# Editing a nanobody against a HalOD1 output domain

The surface this nanobody covers is a stretch of short helices and loops, where acidic side chains lie among exposed aromatic and aliphatic ones. It belongs to the HalOD1 output domain-containing protein of Halegenticoccus soli. Nothing here is measured: every structure and outcome is a computed prediction.

Target sequence: MTTEETPRESDPSRYRLRPFELPSEGVYFAVAAAKNCSPLELQPLDVAIDPDALDALFRSDRGAEALRLTFRYCGREVVVSPDEIRVCDRRAAEPEPVDD

Starting nanobody: EVQLVESGGGLVQAGGSLGLSCSASGLIVSESSMGWYRQAPGKQREFVARIYRIGIREYADTVKGRFTISRDNAKNTVYLQMNSLKPEDTAVYYCSSSRRRRRKYWGQGTLVTVSS

Co-folded model of the target and the binder:
């Protein structure tokens, strides 16, 4: 380990979906892990995104391998891909991008 | 070979209660996301309640506080307890199971009729 004193400003948590695990289930686990809490303590996912729609979008469709879905949930940016969920520990006060 | 069999539907008076059961075979209820959906005549099938493998429960706004989803892992069965029933709850109720990379499974449905 090098002696770097500069802390990382953002280090997204990565959660690999388990066999048979729905993307909606994975979001609960991924966000809970990033916040160091129980999934049972999180706001219902449906306040941020329809869980059925999320799960249907990532069902084994051809062409879905490049699909990425980004949304905000529990103060975090969540990025869902076919086999992985990333939770960005972004600075929550960082303003929304205003470019294109 | 996956089968979901609903039971417990019937005719009930407004304000009454009814319990639905969904017996599963070919899958393990505690290892699946289980749900209840309903379809009234002439309407699209709509979400009612869901229980995730980890025990998180979600409900449609129209049924919150009146309906409770639960499961009995030993009996491999999911339940929907419906209280304070309204005529608007009249529908065919379907049990569903969802798992990653597998087609969603549906039961045949059980009819619930709520009379005014």
């Amino acid at each position: 380990m090098t002696t770097e004193e500069t802390p990382r400003e953002s280090d997204p948590s990565r959660y690999r979906l388990r066999p048979f695990e729905l993307p909606s289930e994975g979001v609960y686990f991924a966000v809970a892990a990033a916040k160091n809490c129980s999934p049972l303590e999180l706001q219902p996912l449906d306040v941020a995104i329809d869980p059925d729609a999320l799960d249907a979008l990532f069902r084994s469709d051809r062409g879905a391998e490049a699909l990425r879905l980004t949304f905000r949930y529990c103060g975090r940016e969540v990025v869902v891909s076919p086999d992985e969920i990333r939770v960005c520990d972004r600075r929550a006060a960082e303003p929304e991008p205003v470019d294109d | 070979e996956v089968q979901l069999v609903e039971s417990g539907g019937g005719l009930v008076q407004a304000g009454g209660s009814l319990g639905l059961s969904c017996s599963a075979s070919g899958l393990i209820v505690s290892e699946s996301s289980m749900g209840w959906y309903r379809q009234a005549p002439g309407k699209q099938r709509e979400f009612v309640a869901r229980i995730y493998r980890i025990g998180i429960r979600e409900y449609a706004d129209t049924v919150k506080g009146r309906f409770t989803i639960s499961r009995d892992n030993a009996k491999n069965t999911v339940y929907l307890q419906m209280n304070s029933l309204k005529p608007e709850d009249t529908a065919v109720y379907y049990c569903s199971s969802s798992r990653r990379r597998r087609r969603k499974y549906w039961g045949q449905g059980t009819l619930v009729t709520v009379s005014s």

Numbering is sequential along each chain, without an antibody scheme. The binder makes contact mainly through its CDR2 and CDR3 loops, helped by framework Y37. Each mutant is built on and compared with the reference, the best design so far.

## Y to I at position 52, R to Y at position 100

Binder Y52, in CDR2, lies against target S24, E25 and Y28. Binder R100, in CDR3, contacts target L17, F20 and E21, forms a salt bridge with D83, and hydrogen-bonds to the backbone of L17, R18, F20 and P82.

Against the reference, this pair likely loses heavily on binding. No reliable pose emerges. Losing either the ring or the arginine's bonding network could be responsible.

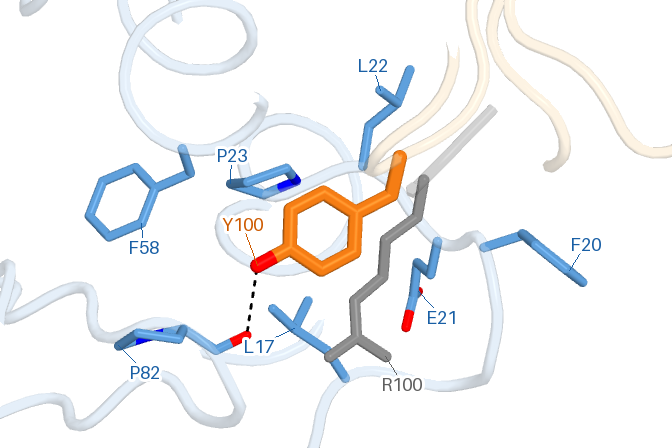
R to Y at position 100 near target L17, F20, E21 and P82, with the old side chain gray, the new one orange and target residues blue. Dashes in these pictures mark polar contacts in a single prediction; the discussion ignores those that don't recur across predictions.

## E to I at position 58

Binder E58, in CDR2, hydrogen-bonds to target Y28.

The predicted verdict on binding is plainly worse. Isoleucine rests against Y28 but cannot hydrogen-bond to it, which probably explains the loss. Elsewhere, binder S33 gains contact with target L22, while binder R53 comes close to the like-charged target R18.

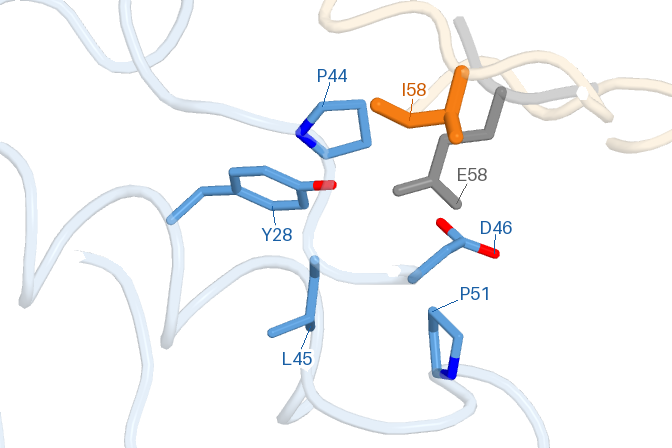
E to I at position 58, with target Y28, L45 and D46.

## R to I at position 100, K to H at position 104

Binder R100 holds its network around target F20, and K104, also in CDR3, forms a salt bridge with target D52.

Predicted affinity falls far below the reference, and the binder cannot be placed with confidence. Isoleucine is uncharged and histidine mostly so. Both edits therefore remove a partner for the target's acids, though their effects cannot be separated.

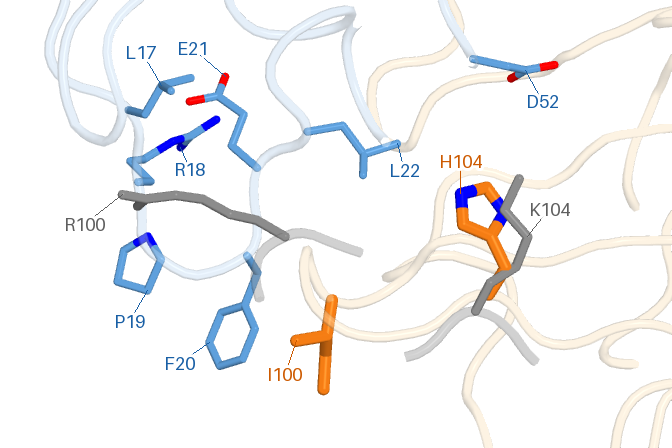
R to I at position 100 and K to H at position 104, with target F20, E21 and D52.

## Y to P at position 52

This edit replaces only the binder ring lying on target S24, E25 and Y28.

The mutant likely binds far worse than the reference and has no dependable pose. Proline offers no broad aromatic face for that helix to rest against, and it may also distort CDR2.

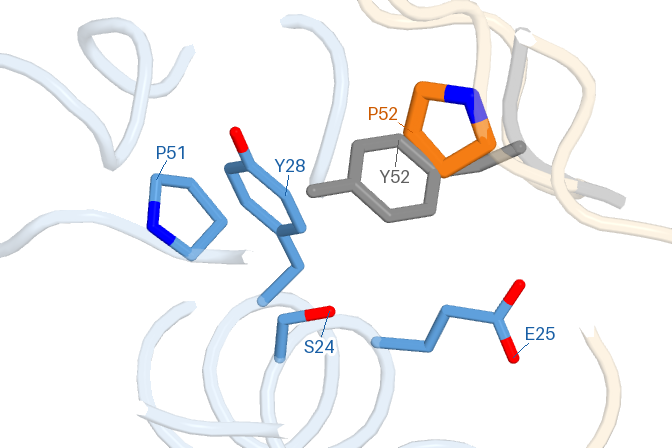
Y to P at position 52, with target S24, E25 and Y28.

## R to K at position 53, G to A at position 55

In CDR2, binder R53 forms salt bridges with target E21 and E25, while G55 has no lasting contact.

Binding is predicted to worsen. K53 only brushes target E25, and A55 grazes L40. Lysine keeps the charge but lacks arginine's forked tip, which may be what spans two acids. The alanine could also contribute by restricting the loop.

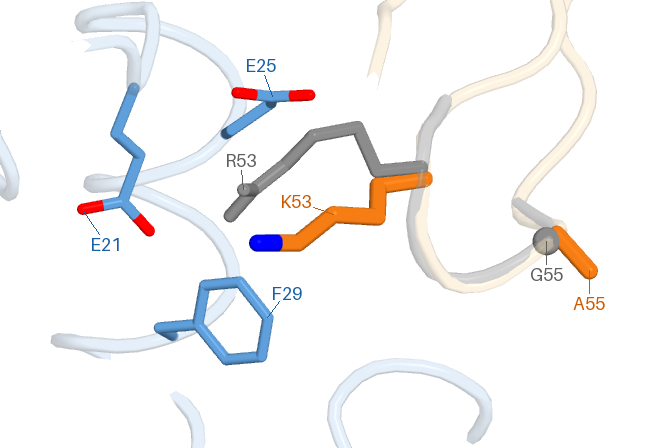
R to K at position 53 and G to A at position 55, with target E21, E25 and F29.

## R to D at position 101

Binder R101, in CDR3, forms a salt bridge with target D83.

Computed affinity improves, and this mutant becomes the reference. The bridge is gone, but D101 rests against target F20. Binder R53 also gains F20, while R100 gains target L22 and lets go of L17 and R18. A shorter side chain may let the loop settle around F20, outweighing the lost charge pair.

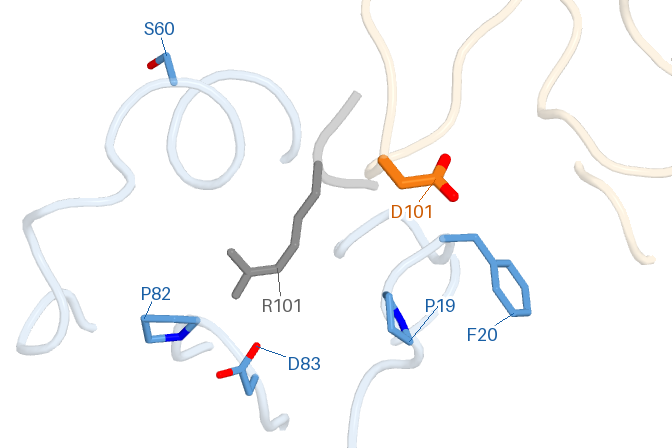
R to D at position 101, with target F20, P82 and D83.

## G to R at position 55

In the new reference, binder G55 just grazes target L40.

This edit likely ties on binding and is not kept. Arginine makes the same marginal contact, so its side chain probably points into solvent.

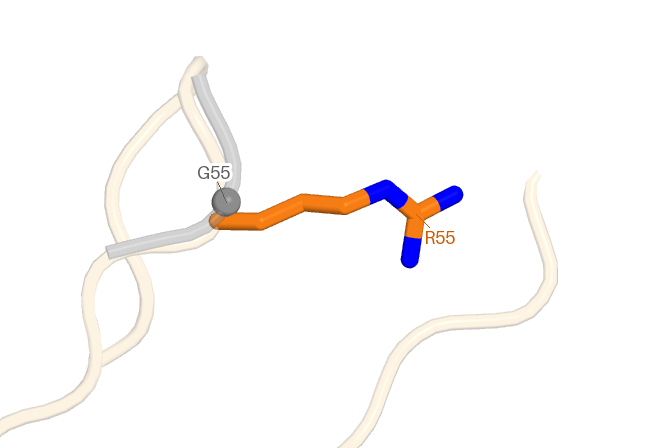
G to R at position 55, with no target residue close enough to draw.

## Y to R at position 52, D to G at position 101

Binder Y52 covers target S24, E25 and Y28, and D101 leans on target F20.

The predicted verdict is much weaker binding. R52 hydrogen-bonds to target S24 and touches E25, but leaves Y28. G101 makes no steady contact, and binder R53 also loses F20. Reduced packing on two target rings is a plausible cause, with neither edit isolated.

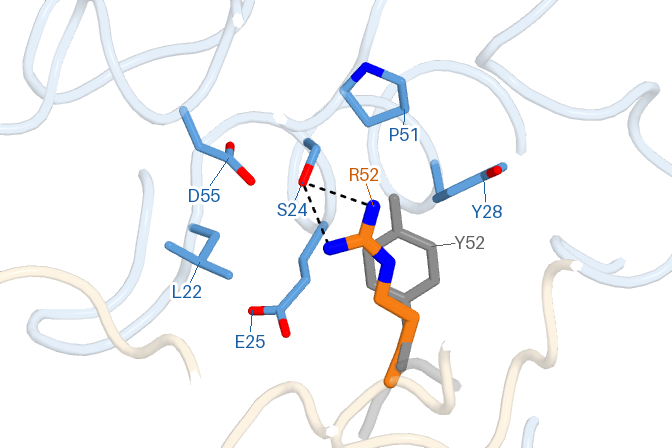
Y to R at position 52, with target S24, E25 and Y28.

## R to H at position 50, Y to F at position 52

Binder R50, in CDR2, touches target P51 and forms a salt bridge with D52. Binder Y52 lies on the helix carrying target E25.

Expected affinity drops sharply, and no trustworthy pose is found. Phenylalanine keeps the ring, whereas histidine gives up both reach and charge. That makes position 50 the likelier cause, though this pair cannot prove it.

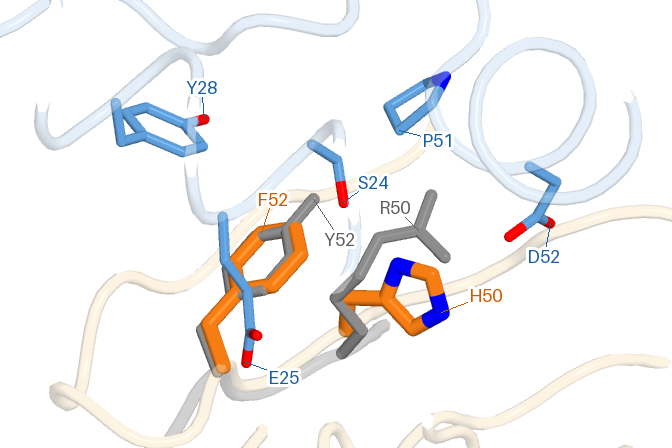
R to H at position 50 and Y to F at position 52, with target Y28, P51 and D52.

## I to V at position 56, R to P at position 103

Binder I56, in CDR2, sits on target Y28, P39 and L40. R103, in CDR3, has no steady contact.

The pair likely wins on binding and is carried forward. V56 keeps all three contacts, and P103 brushes target R59. The contacts do not explain the gain, though proline might stiffen the loop or remove repulsion from R59.

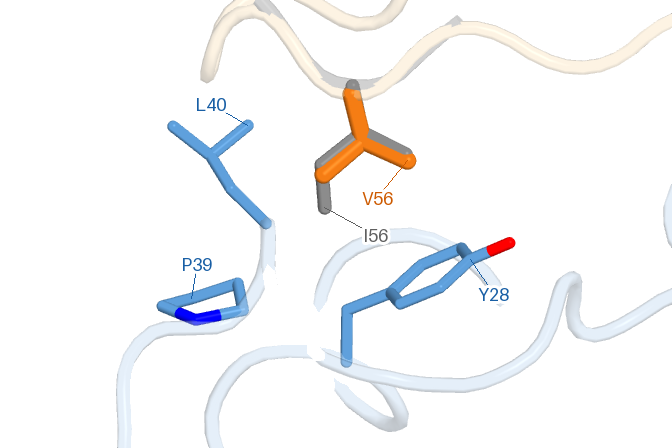
I to V at position 56, with target Y28, P39 and L40.

## R to W at position 50, R to L at position 99

Binder R50 pairs with target D52, and R99, in CDR3, lies against target F20.

Binding is predicted to worsen greatly, with no reliable pose. Tryptophan is bulky and cannot form the salt bridge. Suspicion again falls on position 50, but the leucine may share the blame.

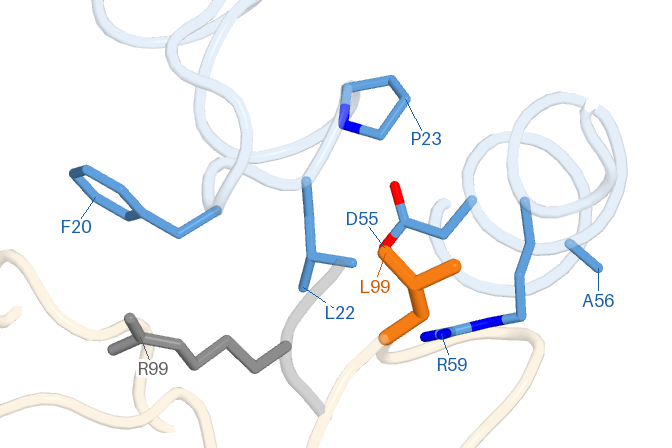
R to L at position 99, laid onto the earlier design's pose, with target F20, L22 and R59.

## R to T at position 53

Binder R53 rests on target F20 and E25 and forms salt bridges with E21 and E25.

Predicted affinity is plainly diminished. Threonine only skims E25. In this setting, nothing appears to make up for the lost bridges and the contact with F20.

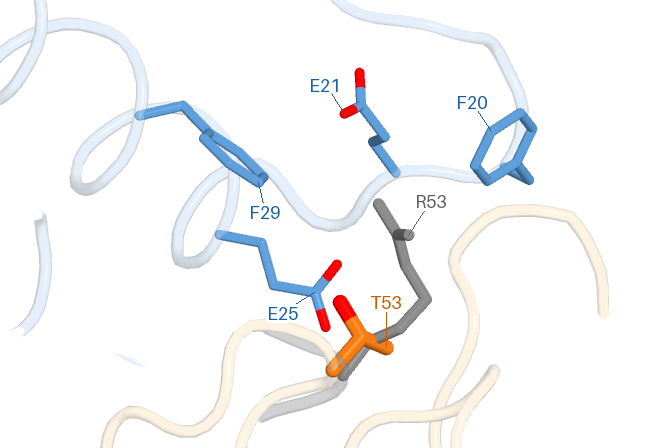
R to T at position 53, with target F20, E21 and E25.

## V to P at position 56, R to D at position 100

Binder V56 covers target Y28, P39 and L40. Binder R100 lies along target F20, E21 and L22, with hydrogen bonds to the backbone of F20 and P82.

This mutant likely loses by a wide margin, and its pose is uncertain. Aspartate puts a short acid near target E21, while proline may bend CDR2. Either could be enough.

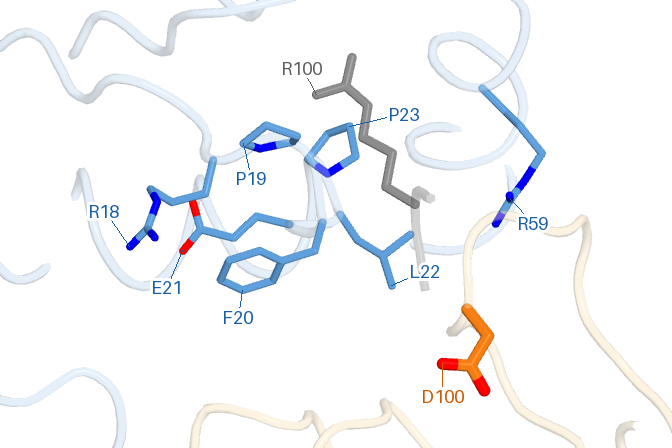
R to D at position 100, laid onto the earlier design's pose, with target F20, E21 and L22.

## S to K at position 33, R to T at position 53, R to H at position 99, P to K at position 103

Binder S33, in CDR1, grazes target L22, and R53 bridges target E21 and E25. Binder R99 rests on target F20, and P103 brushes target R59.

The computed verdict is improved binding, so all four edits enter the reference. K33 lies on target L22, hydrogen-bonds to S24 and forms a salt bridge with D55. T53 now packs against target E25 and hydrogen-bonds to it through both side chain and backbone. H99 lightly touches target L22 and R59, and K103 leans on R59.

Elsewhere, binder E58 shifts its packing from target Y28 to the like-charged D46, and R100 trades its backbone bond with target F20 for one to E21. The lysine at 33 is an appealing explanation, but no edit can be credited individually. Threonine at 53 was a predicted loss alone, so its value seems to depend on its neighbours.

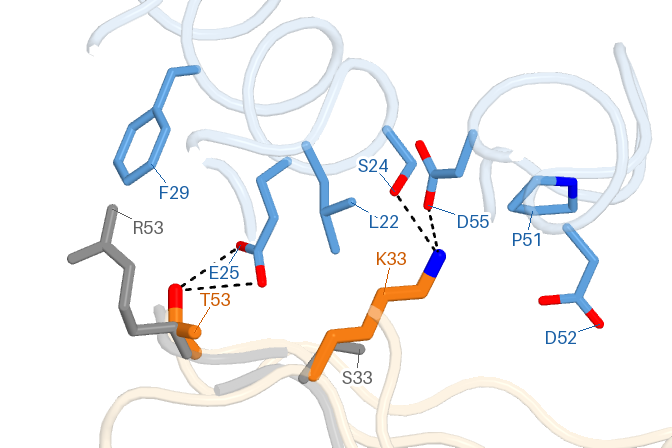
S to K at position 33 and R to T at position 53, with target L22, S24, E25 and D55.

## D to N at position 101

Binder D101 sits against target F20.

Predicted affinity holds steady, and the reference stays. Asparagine makes the same contact, suggesting that compact shape matters here more than negative charge.

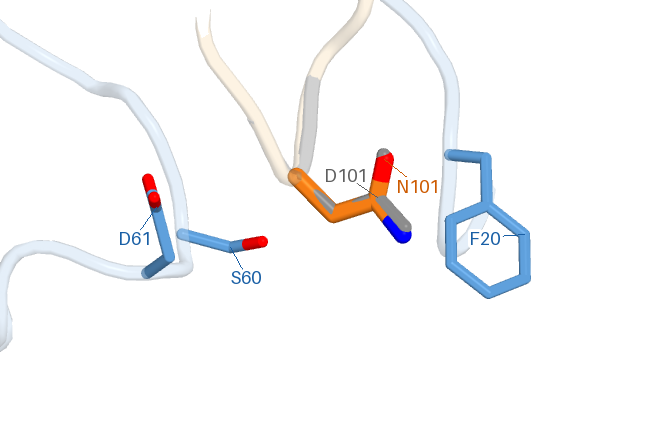
D to N at position 101, with target F20, S60 and D61.

## Y to I at position 52, T to V at position 53

Binder Y52 covers target S24, E25 and Y28, while T53 hydrogen-bonds to E25.

The pair likely binds far worse than the reference, and no confident placement results. Isoleucine removes the ring, and valine swaps threonine's hydroxyl for a methyl group. Both plausibly loosen the hold on the same helix.

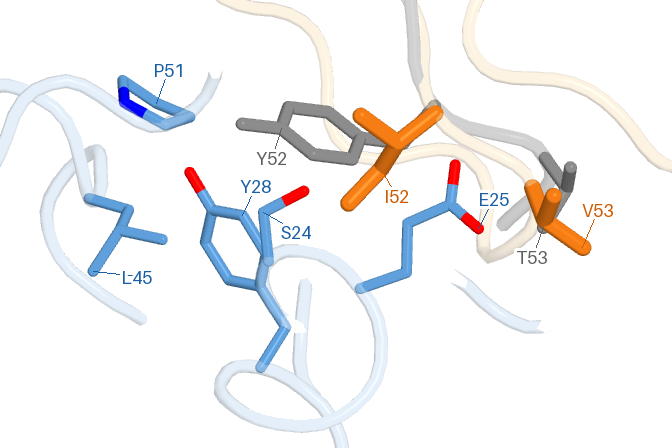
Y to I at position 52 and T to V at position 53, with target S24, E25 and Y28.

## Y to F at position 52

This edit removes just the hydroxyl from the binder ring on target S24, E25 and Y28.

Binding is predicted to stay about level, so tyrosine remains. F52 keeps those contacts and adds target P51. Binder K33 loses its bond to target S24 but gains bonds to P51 and D52, and R50 adds a salt bridge with target D50. The ring appears to be what counts, which also points to histidine at 50 as the trouble in the earlier pair.

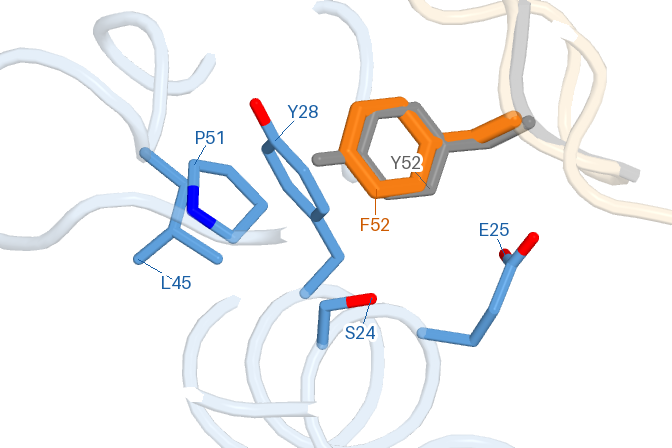
Y to F at position 52, with target S24, E25, Y28 and P51.

## The best design

The best design is the reference left by the four-edit mutant. It differs from the start at K33, T53, V56, H99, D101 and K103, has a confidently modelled interface, and is predicted to bind far better.

Final nanobody: EVQLVESGGGLVQAGGSLGLSCSASGLIVSESKMGWYRQAPGKQREFVARIYTIGVREYADTVKGRFTISRDNAKNTVYLQMNSLKPEDTAVYYCSSSHRDRKKYWGQGTLVTVSS

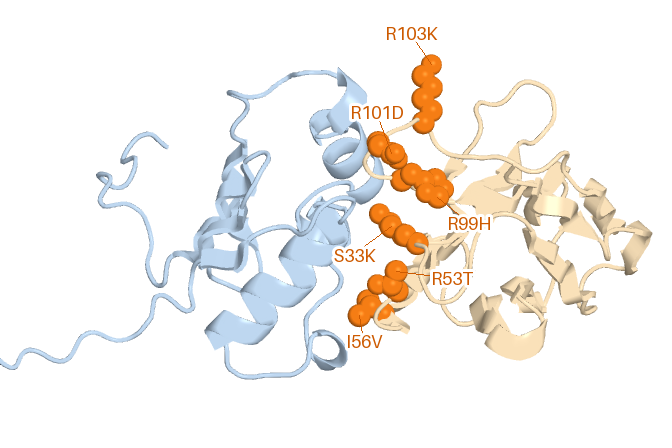
The whole final complex, with the target pale blue, the binder pale orange and side chains that differ from the start as orange spheres.

## What this target wants from a binder

The predictions favor an aromatic ring, Y or F, at binder position 52, lying on target S24, E25 and Y28. Beside it, binder I54 and a branched aliphatic residue at 56 cover the patch formed by target Y28, F29, P39 and L40. Binder E58 supplies a hydrogen bond to Y28 that isoleucine cannot.

They also favor long, basic side chains facing the target's acids: binder R50 and K104 reach target D52, helped by Y37, and K33 reaches target D55. Position 53 needs a polar partner for target E25, either arginine or, in the final setting, threonine. Binder R100 lies on target F20 and E21 and bonds to several backbone groups. Every mutant replacing R50, R100 or K104 fares far worse in the predictions, although each carries a second edit.

Positive charge is not favored everywhere. Position 101 does better with a compact D or N against target F20, and arginine at 55 adds nothing. The predictions argue against removing the ring at 52, giving up the basic residues around target D52, or trading a polar bond for hydrophobic contact alone.